A tyrosine stood out at this site, an aromatic ring on a helix at the edge of a surface of strands and loops dotted with acidic side chains. It belonged to the target, a DUF7344 domain-containing protein from Natrialbaceae.

Target sequence: MTDSQTVTIEVETTYDRSPTDLFDAFSDKRRQHVLEYLSDYGIATLDELTTRVASREKKSSEEQQQQIAISLVHHHLPKLEETGIVSYDSDHKNIQLLADPAELAPYLALATDREFGTGGQ

Starting binder, an 89-residue minibinder: SLSEERRNEVIRAFMRSNREALEDMYKRYPDISQETSDRVIRRLPELGREFKEKVARIESEEEAARLFEEFLRKQREIIEEVLREAAAQ

Backbone model:
């Protein structure tokens, strides 16, 4: 145990969120898809999130994908930003997960069960 | 051996380093094209997923530090490669 002086890994302090904030974040299917992707990857372009949501909703037209992008930019991402779950850089059109993926995991598991639930499989 | 809590801390630290590297890139290259920026953003998450998978299998702080340093090097190499390719256009 002689490595205490070379600390290259630090824990970032994050905003405190209530369980209600997290439950509300996962209460919408588009936000569920967004948070699932970001929990795995940490960063996404707006186009990647739009494509992911469109794929999950089986929507392929340019008009449908534009409607999804508009809803992400004007409704869903601001909602996630308000509680510090994500950061949206509108200049570079990228989204970064700020919340700890471990904090999201229980809520993601509930959302995934609804999509892949044992009763439906 | 590493606790699950410590593994998550290491993963969070690496995800934070991805964010910091992206912000440093934007500061250094304020005129970066959307296409070039998007190429970096598409490659960094795969690195993060690979890091998370490898953190699950390590057993010591020494292994975590080596893995972290290896992946910081990979992160820098990705950014430099994309920027180099963009400059050649």
């Amino acid at each position: 145990m002689t490595d205490s002086q070379t600390v290259t890994i630090e824990v970032e302090t994050t905003y405190d969120r209530s369980p209600t904030d997290l439950f509300d974040a996962f209460s919408d299917k588009r936000r569920q898809h967004v948070l699932e992707y970001l929990s795995d990857y940490g960063i996404a372009t707006l186009d990647e999130l739009t494509t992911r949501v469109a794929s999950r909703e089986k929507k392929s037209s340019e008009e449908q994908q534009q409607q999804i992008a508009i809803s992400l930019v004007h409704h869903h991402l601001p909602k996630l930003e308000e509680t510090g779950i994500v950061s949206y850089d509108s200049d570079h059109k990228n989204i970064q997960l700020l919340a700890d993926p471990a904090e999201l995991a229980p809520y993601l598991a509930l959302a995934t069960d609804r999509e892949f639930g044992t009763g439906g499989q | 051996s590493l606790s699950e809590e410590r593994r998550n801390e290491v993963i969070r630290a690496f995800m934070r380093s991805n964010r910091e590297a992206l912000e440093d890139m934007y500061k250094r290259y304020p005129d970066i094209s959307q296409e070039t920026s998007d190429r970096v953003i598409r490659r960094l998450p795969e690195l993060g997923r690979e890091f998370k998978e490898k953190v699950a299998r390590i057993e010591s702080e020494e292994e975590a530090a080596r893995l972290f340093e290896e992946f910081l090097r990979k992160q820098r190499e990705i950014i430099e490669e994309v920027l180099r390719e963009a400059a050649a256009q």

Every structure and every change in binding described here came from a computational prediction, and none was observed experimentally.

The binder faced the site mainly with its first two helices. Helix 1 ran from the target's E12 and D100 toward its H92, while helix 2 crossed the strand from I43 to T45 and reached the tyrosine, Y41. Each trial mutated the template, meaning the best design so far, and was compared with it. Mutations always refer to the binder.

## Trial 1: M15L

M15L, in helix 1, scored below the template. The methionine had no stable contact with the target, yet with leucine the complex could not be modelled reliably. The branched side chain may have fitted less easily than a flexible one, but the contacts offered no explanation.

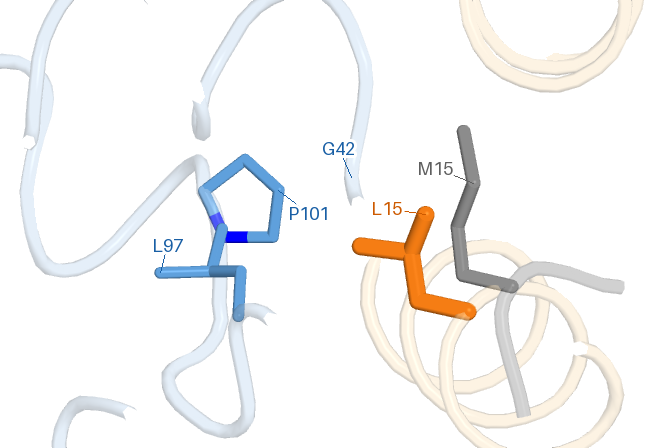
M15L beside target G42, L97 and P101, with the old side chain gray, the new one orange and target residues blue. Throughout, dashed lines are the polar contacts of just the one model drawn; a bond that most other predictions lack is treated as absent in the text.

## Trial 2: D38T

D38T, in helix 2, was predicted to be severely damaging. The aspartate had rested against target T45, close to the like charge of D47. Removing that repulsion might have seemed helpful, but no dependable binding arrangement emerged. Threonine branches close to the backbone and suits helices poorly, which may have contributed.

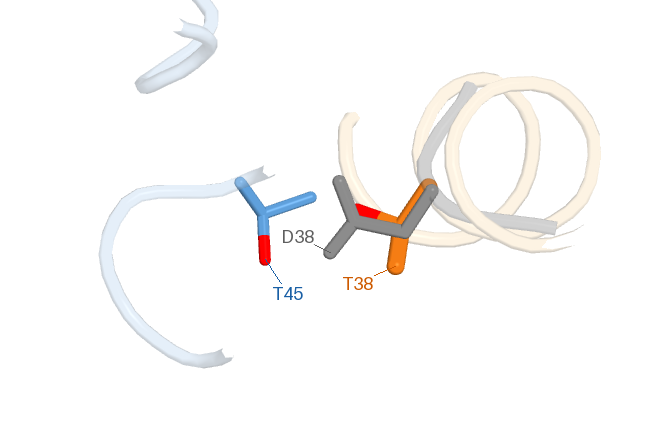
D38T next to target T45.

## Trial 3: R42W

R42W was computed to be strongly unfavorable. This helix 2 arginine had only grazed target E48, and the tryptophan variant had no well-defined place on the target. A flexible positive side chain presumably suited this acidic neighborhood better than a bulky neutral ring.

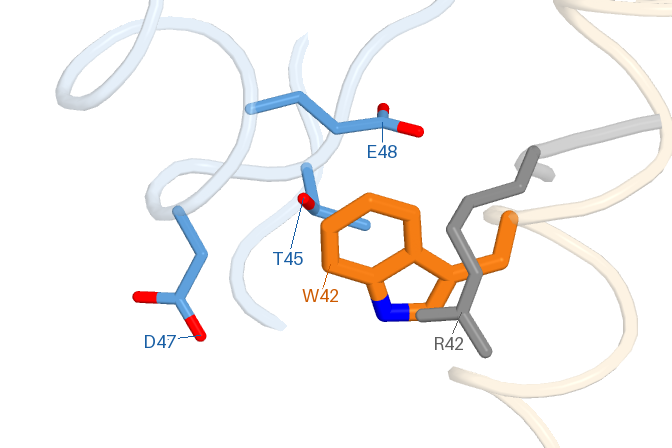
R42W with target T45, D47 and E48.

## Trial 4: D38S and I41V

Together, D38S and I41V scored far below the template. On helix 2, D38 had leaned on target T45, and I41 had nestled among I43, A44, T45 and N94. With both shortened, the modelled complex became uncertain, and neither mutation could be blamed alone.

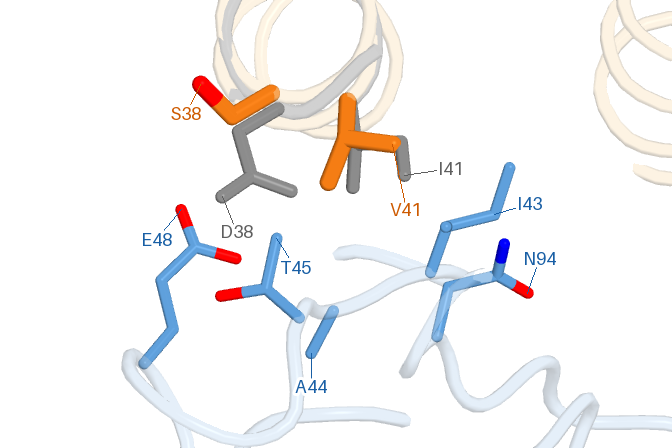
D38S and I41V overlaid on the template's pose, near target I43, A44, T45 and N94.

## Trial 5: R6K and R19L

The helix 1 pair R6K and R19L was predicted to be very damaging. R6 had merely brushed target I9, whereas R19 had formed a salt bridge with E12 and lain against Q96 and L98. No reliable complex remained. Losing the charge at position 19 was the likelier cause, though the pair did not isolate it.

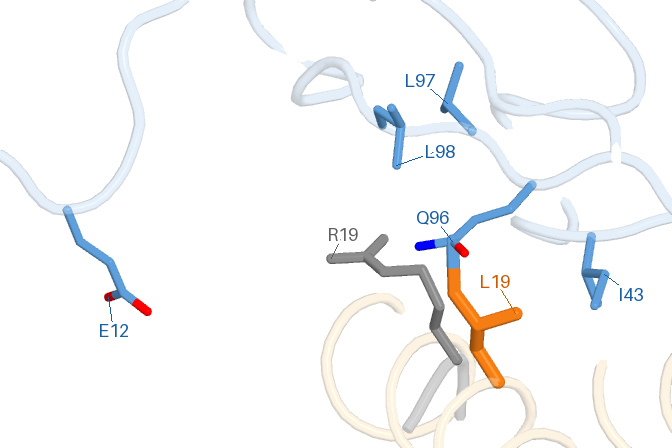
R19L among target E12, Q96 and L98.

## Trial 6: Q34Y

Q34Y, in helix 2, scored well below the template. The glutamine had hydrogen-bonded to the backbone of target H92, in a loop. A backbone partner demands precise placement, which a rigid tyrosine probably could not reproduce, and the binder's position became doubtful.

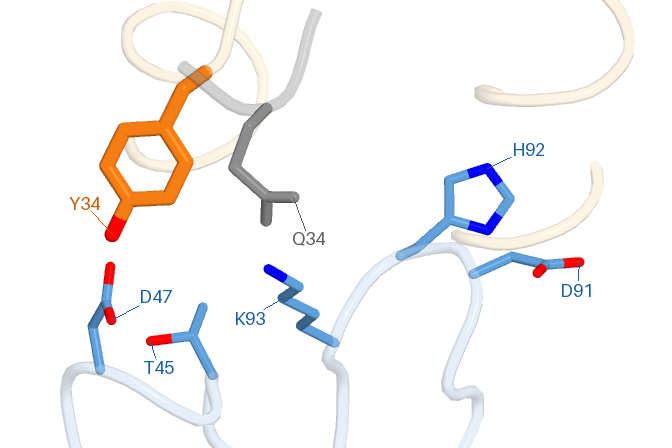
Q34Y beside target D91, H92 and K93.

## Trial 7: Y26Q

The helix 1 mutation Y26Q was computed to be highly unfavorable. The tyrosine had done double duty, pressing against target H92 and hydrogen-bonding to N94. Glutamine can also form hydrogen bonds, but it probably lacked the reach and flat surface needed here. No convincing complex was found.

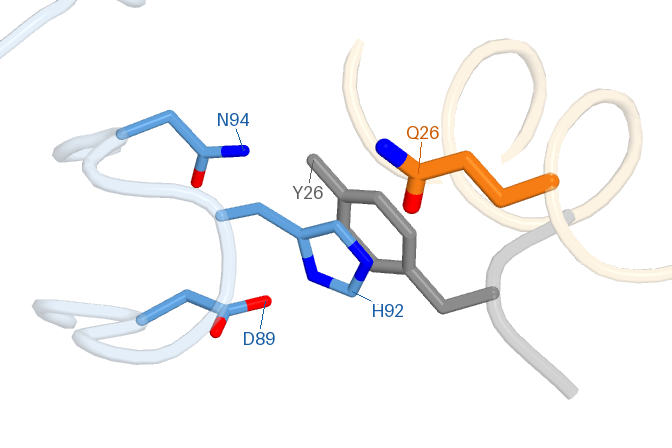
Y26Q with target D89, H92 and N94.

## Trial 8: R19N

R19N, on its own, scored far below the template. Asparagine had neither the charge to pair with target E12 nor arginine's long stem to lay against Q96 and L98. The variant could not be placed with confidence, which suggested that polarity alone was insufficient.

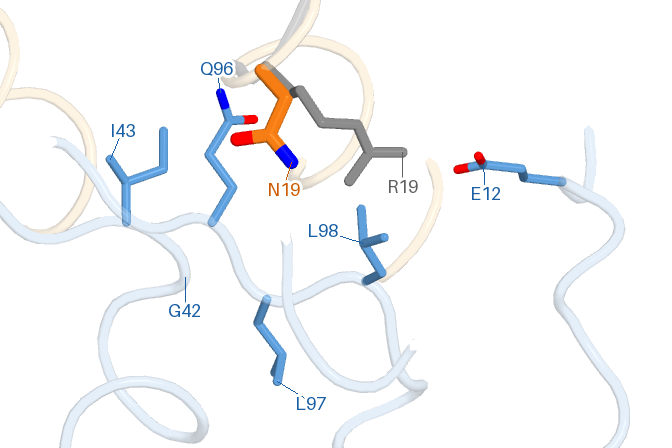
R19N overlaid on the template's pose, near target E12, Q96 and L98.

## Trial 9: R12N

R12N was predicted to be damaging, though less so than R19N. From helix 1, the arginine had both rested on target D100 and formed a salt bridge with it. A short neutral amide could not supply that charge pair, a plausible reason why the modelled complex became unreliable.

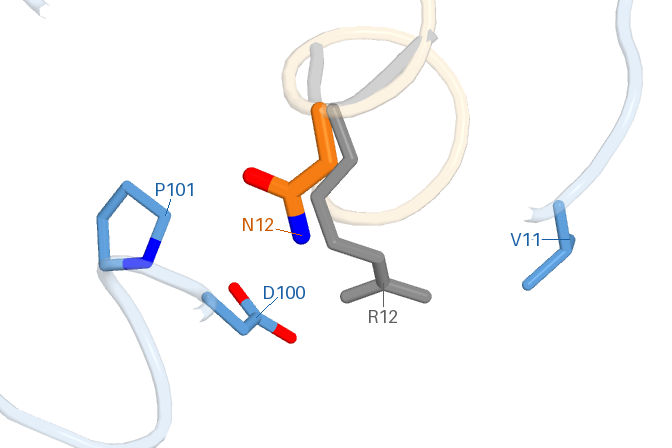
R12N overlaid on the template's pose, beside target V11, D100 and P101.

## Trial 10: R19Y

R19Y was computed to be strongly unfavorable. Tyrosine offered ample surface for target Q96 and L98 but no charge for E12, and no trustworthy arrangement resulted. With leucine and asparagine, it suggested that this position needed arginine's combination of length, flexibility and positive charge.

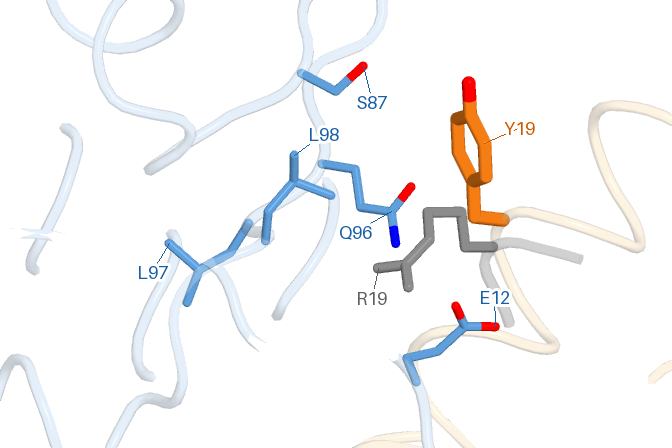
R19Y among target E12, Q96, L97 and L98.

## Trial 11: N8Y and K52V

Combining N8Y in helix 1 with K52V in helix 2 scored far below the template. N8 had only skimmed target A102, while K52 had made a salt bridge with D40. The variant's placement was uncertain. The lost charge pair was a natural suspect, but the added ring could also have interfered.

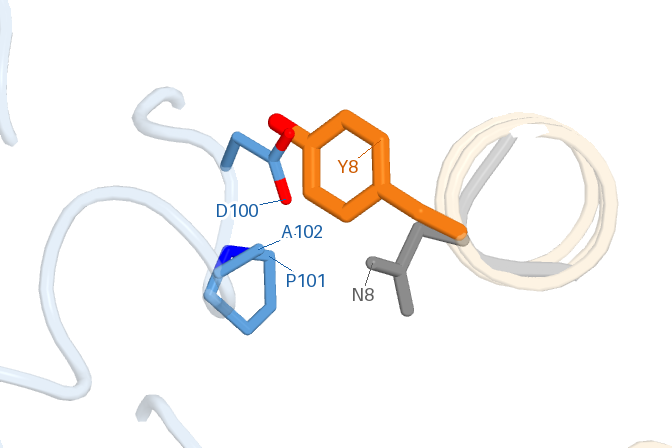
N8Y overlaid on the template's pose, near target D100, P101 and A102.

## Trial 12: I41W

I41W was predicted to be severely damaging. The isoleucine had fitted against target I43, A44, T45 and N94, in the middle of the helix 2 interface. Tryptophan was probably too large for that space, and the model no longer settled on a credible complex.

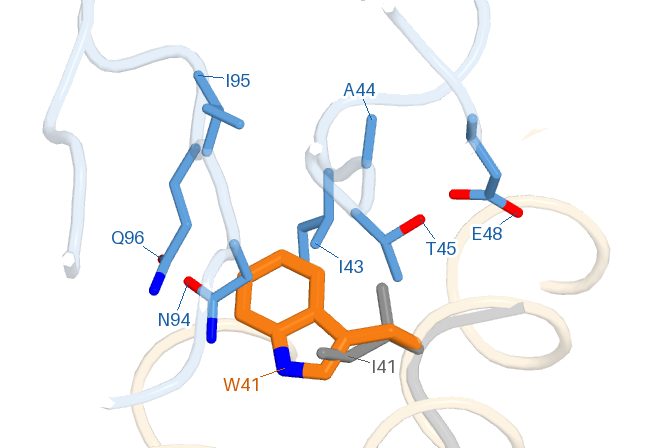
I41W overlaid on the template's pose, with target I43, A44, T45 and N94.

## Trial 13: E23K

E23K, in helix 1, scored above the template and was carried forward. Neither side chain made a lasting contact with the target. Elsewhere, binder R16 lost its salt bridge with target E12, and binder P45 lost its packing against I43, so the contacts did not explain the gain. Swapping a negative charge for a positive one may have improved the longer-range attraction to an acidic target.

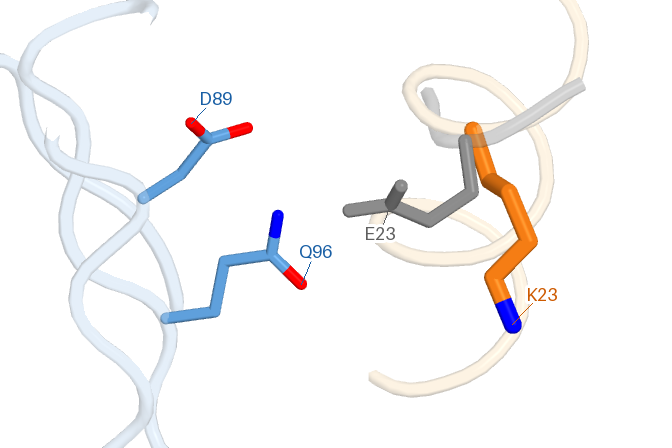
E23K near target D89 and Q96.

## Trial 14: R16N and Y26L

Made on the new template, R16N with Y26L was computed to be very unfavorable. R16 now only grazed target E10 and E12, but Y26 still lay against H92 and hydrogen-bonded to N94. The variant gave no reliable complex. Leucine cannot make that bond, and the result echoed Y26Q, although R16N may have shared the responsibility.

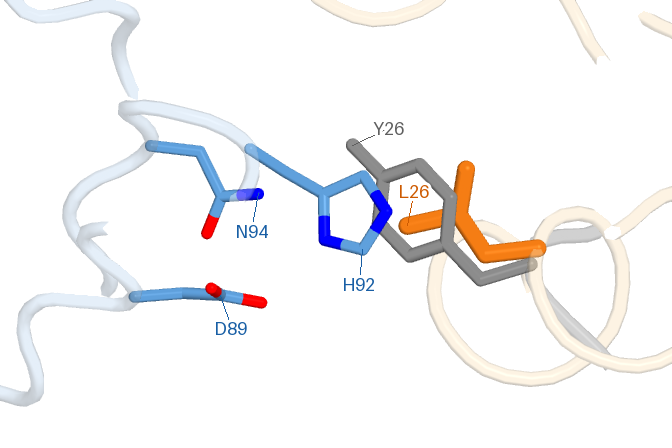
Y26L with target D89, H92 and N94.

## Trial 15: G48N

G48N, in helix 2, was predicted to be highly advantageous and joined E23K in the template. Glycine had made no persistent contact, whereas asparagine hydrogen-bonded to the backbone of target Y41. A short amide apparently had the right reach to fasten this end of the helix.

The interface also shifted elsewhere. Binder M15 settled against target L97 and P101, and R16 regained its salt bridge with E12. Binder R19 lost a hydrogen bond to the L97 backbone, and L22 lost its packing against I43. The gain may therefore have reflected a wider adjustment as well as the new bond.

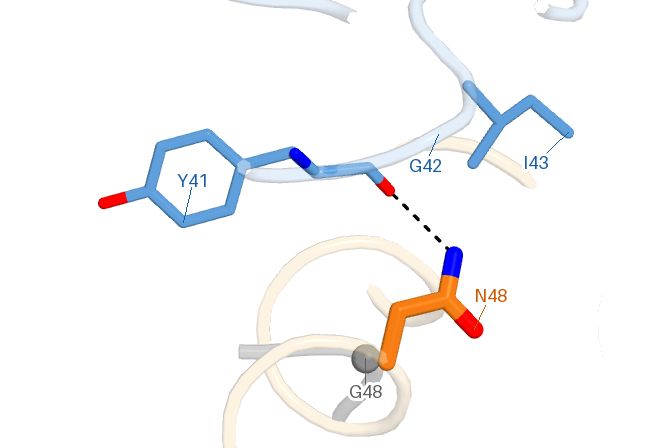
G48N beside target Y41, G42 and I43.

## Trial 16: S37A and R76M

S37A in helix 2, paired with R76M in helix 3, scored far below the template. The serine's faint contact with target H92 vanished, and position 76 had no regular contact before or after. Binder M15 exchanged target L97 for G42, while Q34 gained packing against H92 and K52 a hydrogen bond to the D40 backbone. These mixed changes did not account for so large a drop, nor show which mutation caused it.

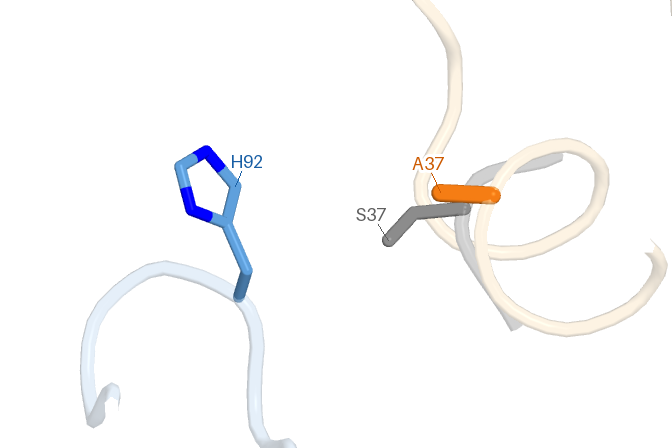
S37A next to target H92.

## Trial 17: M15V

M15V was computed to be strongly unfavorable. In this template the methionine lay against target L97 and P101, whereas valine only brushed G42, Q96 and L97. Binder R19 also lost its packing against L98. Taken with M15L, this suggested that the patch suited a long, unbranched side chain, and that hydrophobicity alone was not enough.

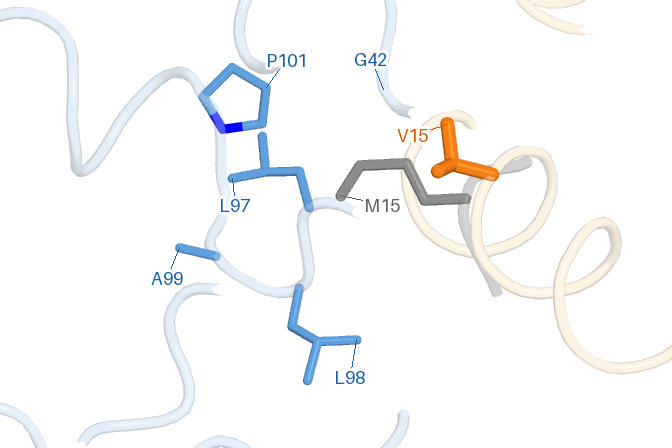
M15V with target G42, L97 and P101.

## Trial 18: I41V and P45G

I41V with P45G, both in helix 2, scored above the template and was kept. Valine retained the isoleucine's contacts with target I43, A44, T45 and N94. Glycine made only light contact with Y41 and I43, where proline had packed. Elsewhere, binder L22 returned to I43, N48 packed against Y41, and K52 formed a salt bridge with D40. Binder V10 and L44 lost their packing against I9 and I43 respectively, and R19 lost a backbone hydrogen bond to Q96.

Smaller residues, or the removal of a proline from the helix, may have let the binder seat itself better, but neither mutation could be credited alone. I41V had also appeared in trial 4, with a different partner and template, so it was evidently acceptable in some settings.

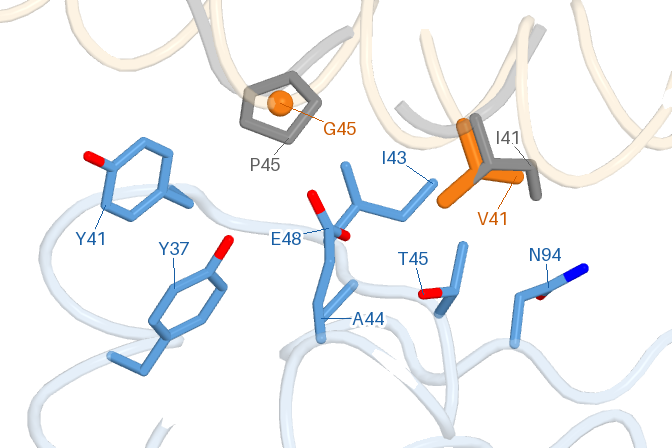
I41V and P45G with target Y41, I43, A44, T45 and N94.

## The final design

The best design overall carried E23K, I41V, P45G and G48N. It scored far above the starting binder, and its interface was predicted with confidence.

Final sequence: SLSEERRNEVIRAFMRSNREALKDMYKRYPDISQETSDRVVRRLGELNREFKEKVARIESEEEAARLFEEFLRKQREIIEEVLREAAAQ

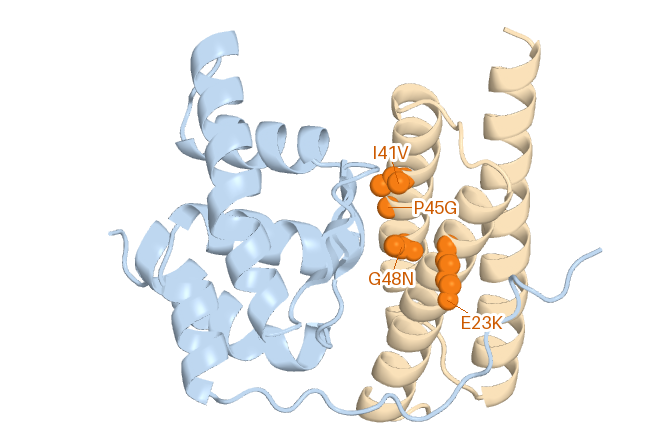
The whole final complex, with the target pale blue, the binder pale orange and the side chains that differ from the start as orange spheres.

## What the target wanted

Along helix 1, the predictions favored long positive side chains. Binder R12 and R16 paired with target D100 and E12, and lysine was preferred to glutamate at position 23. Arginine also remained the choice at 19, although in the final model it packed against Q96 and L98 without its original salt bridge. Hydrophobic contact came from M15 against target L97 and P101, and from L22 against I43. At the target's H92 and N94, the predictions favored tyrosine at binder position 26 and glutamine at 34, both placed to hydrogen-bond.

Along helix 2, they favored a compact aliphatic residue at 41 against the target strand, ultimately valine accompanied by glycine at 45. Asparagine at 48 gave a large predicted gain and, with binder R49, held target Y41 through hydrogen bonds and packing. Binder R42 lay against target E48, and K52 paired with D40. Binder D38 was best left on T45, despite the nearby like charge.

The predictions argued against large rings at binder positions 19, 34, 41 and 42, branched replacements for M15, loss of the tyrosine at 26, and neutral substitutes for the positive residues facing this acidic surface.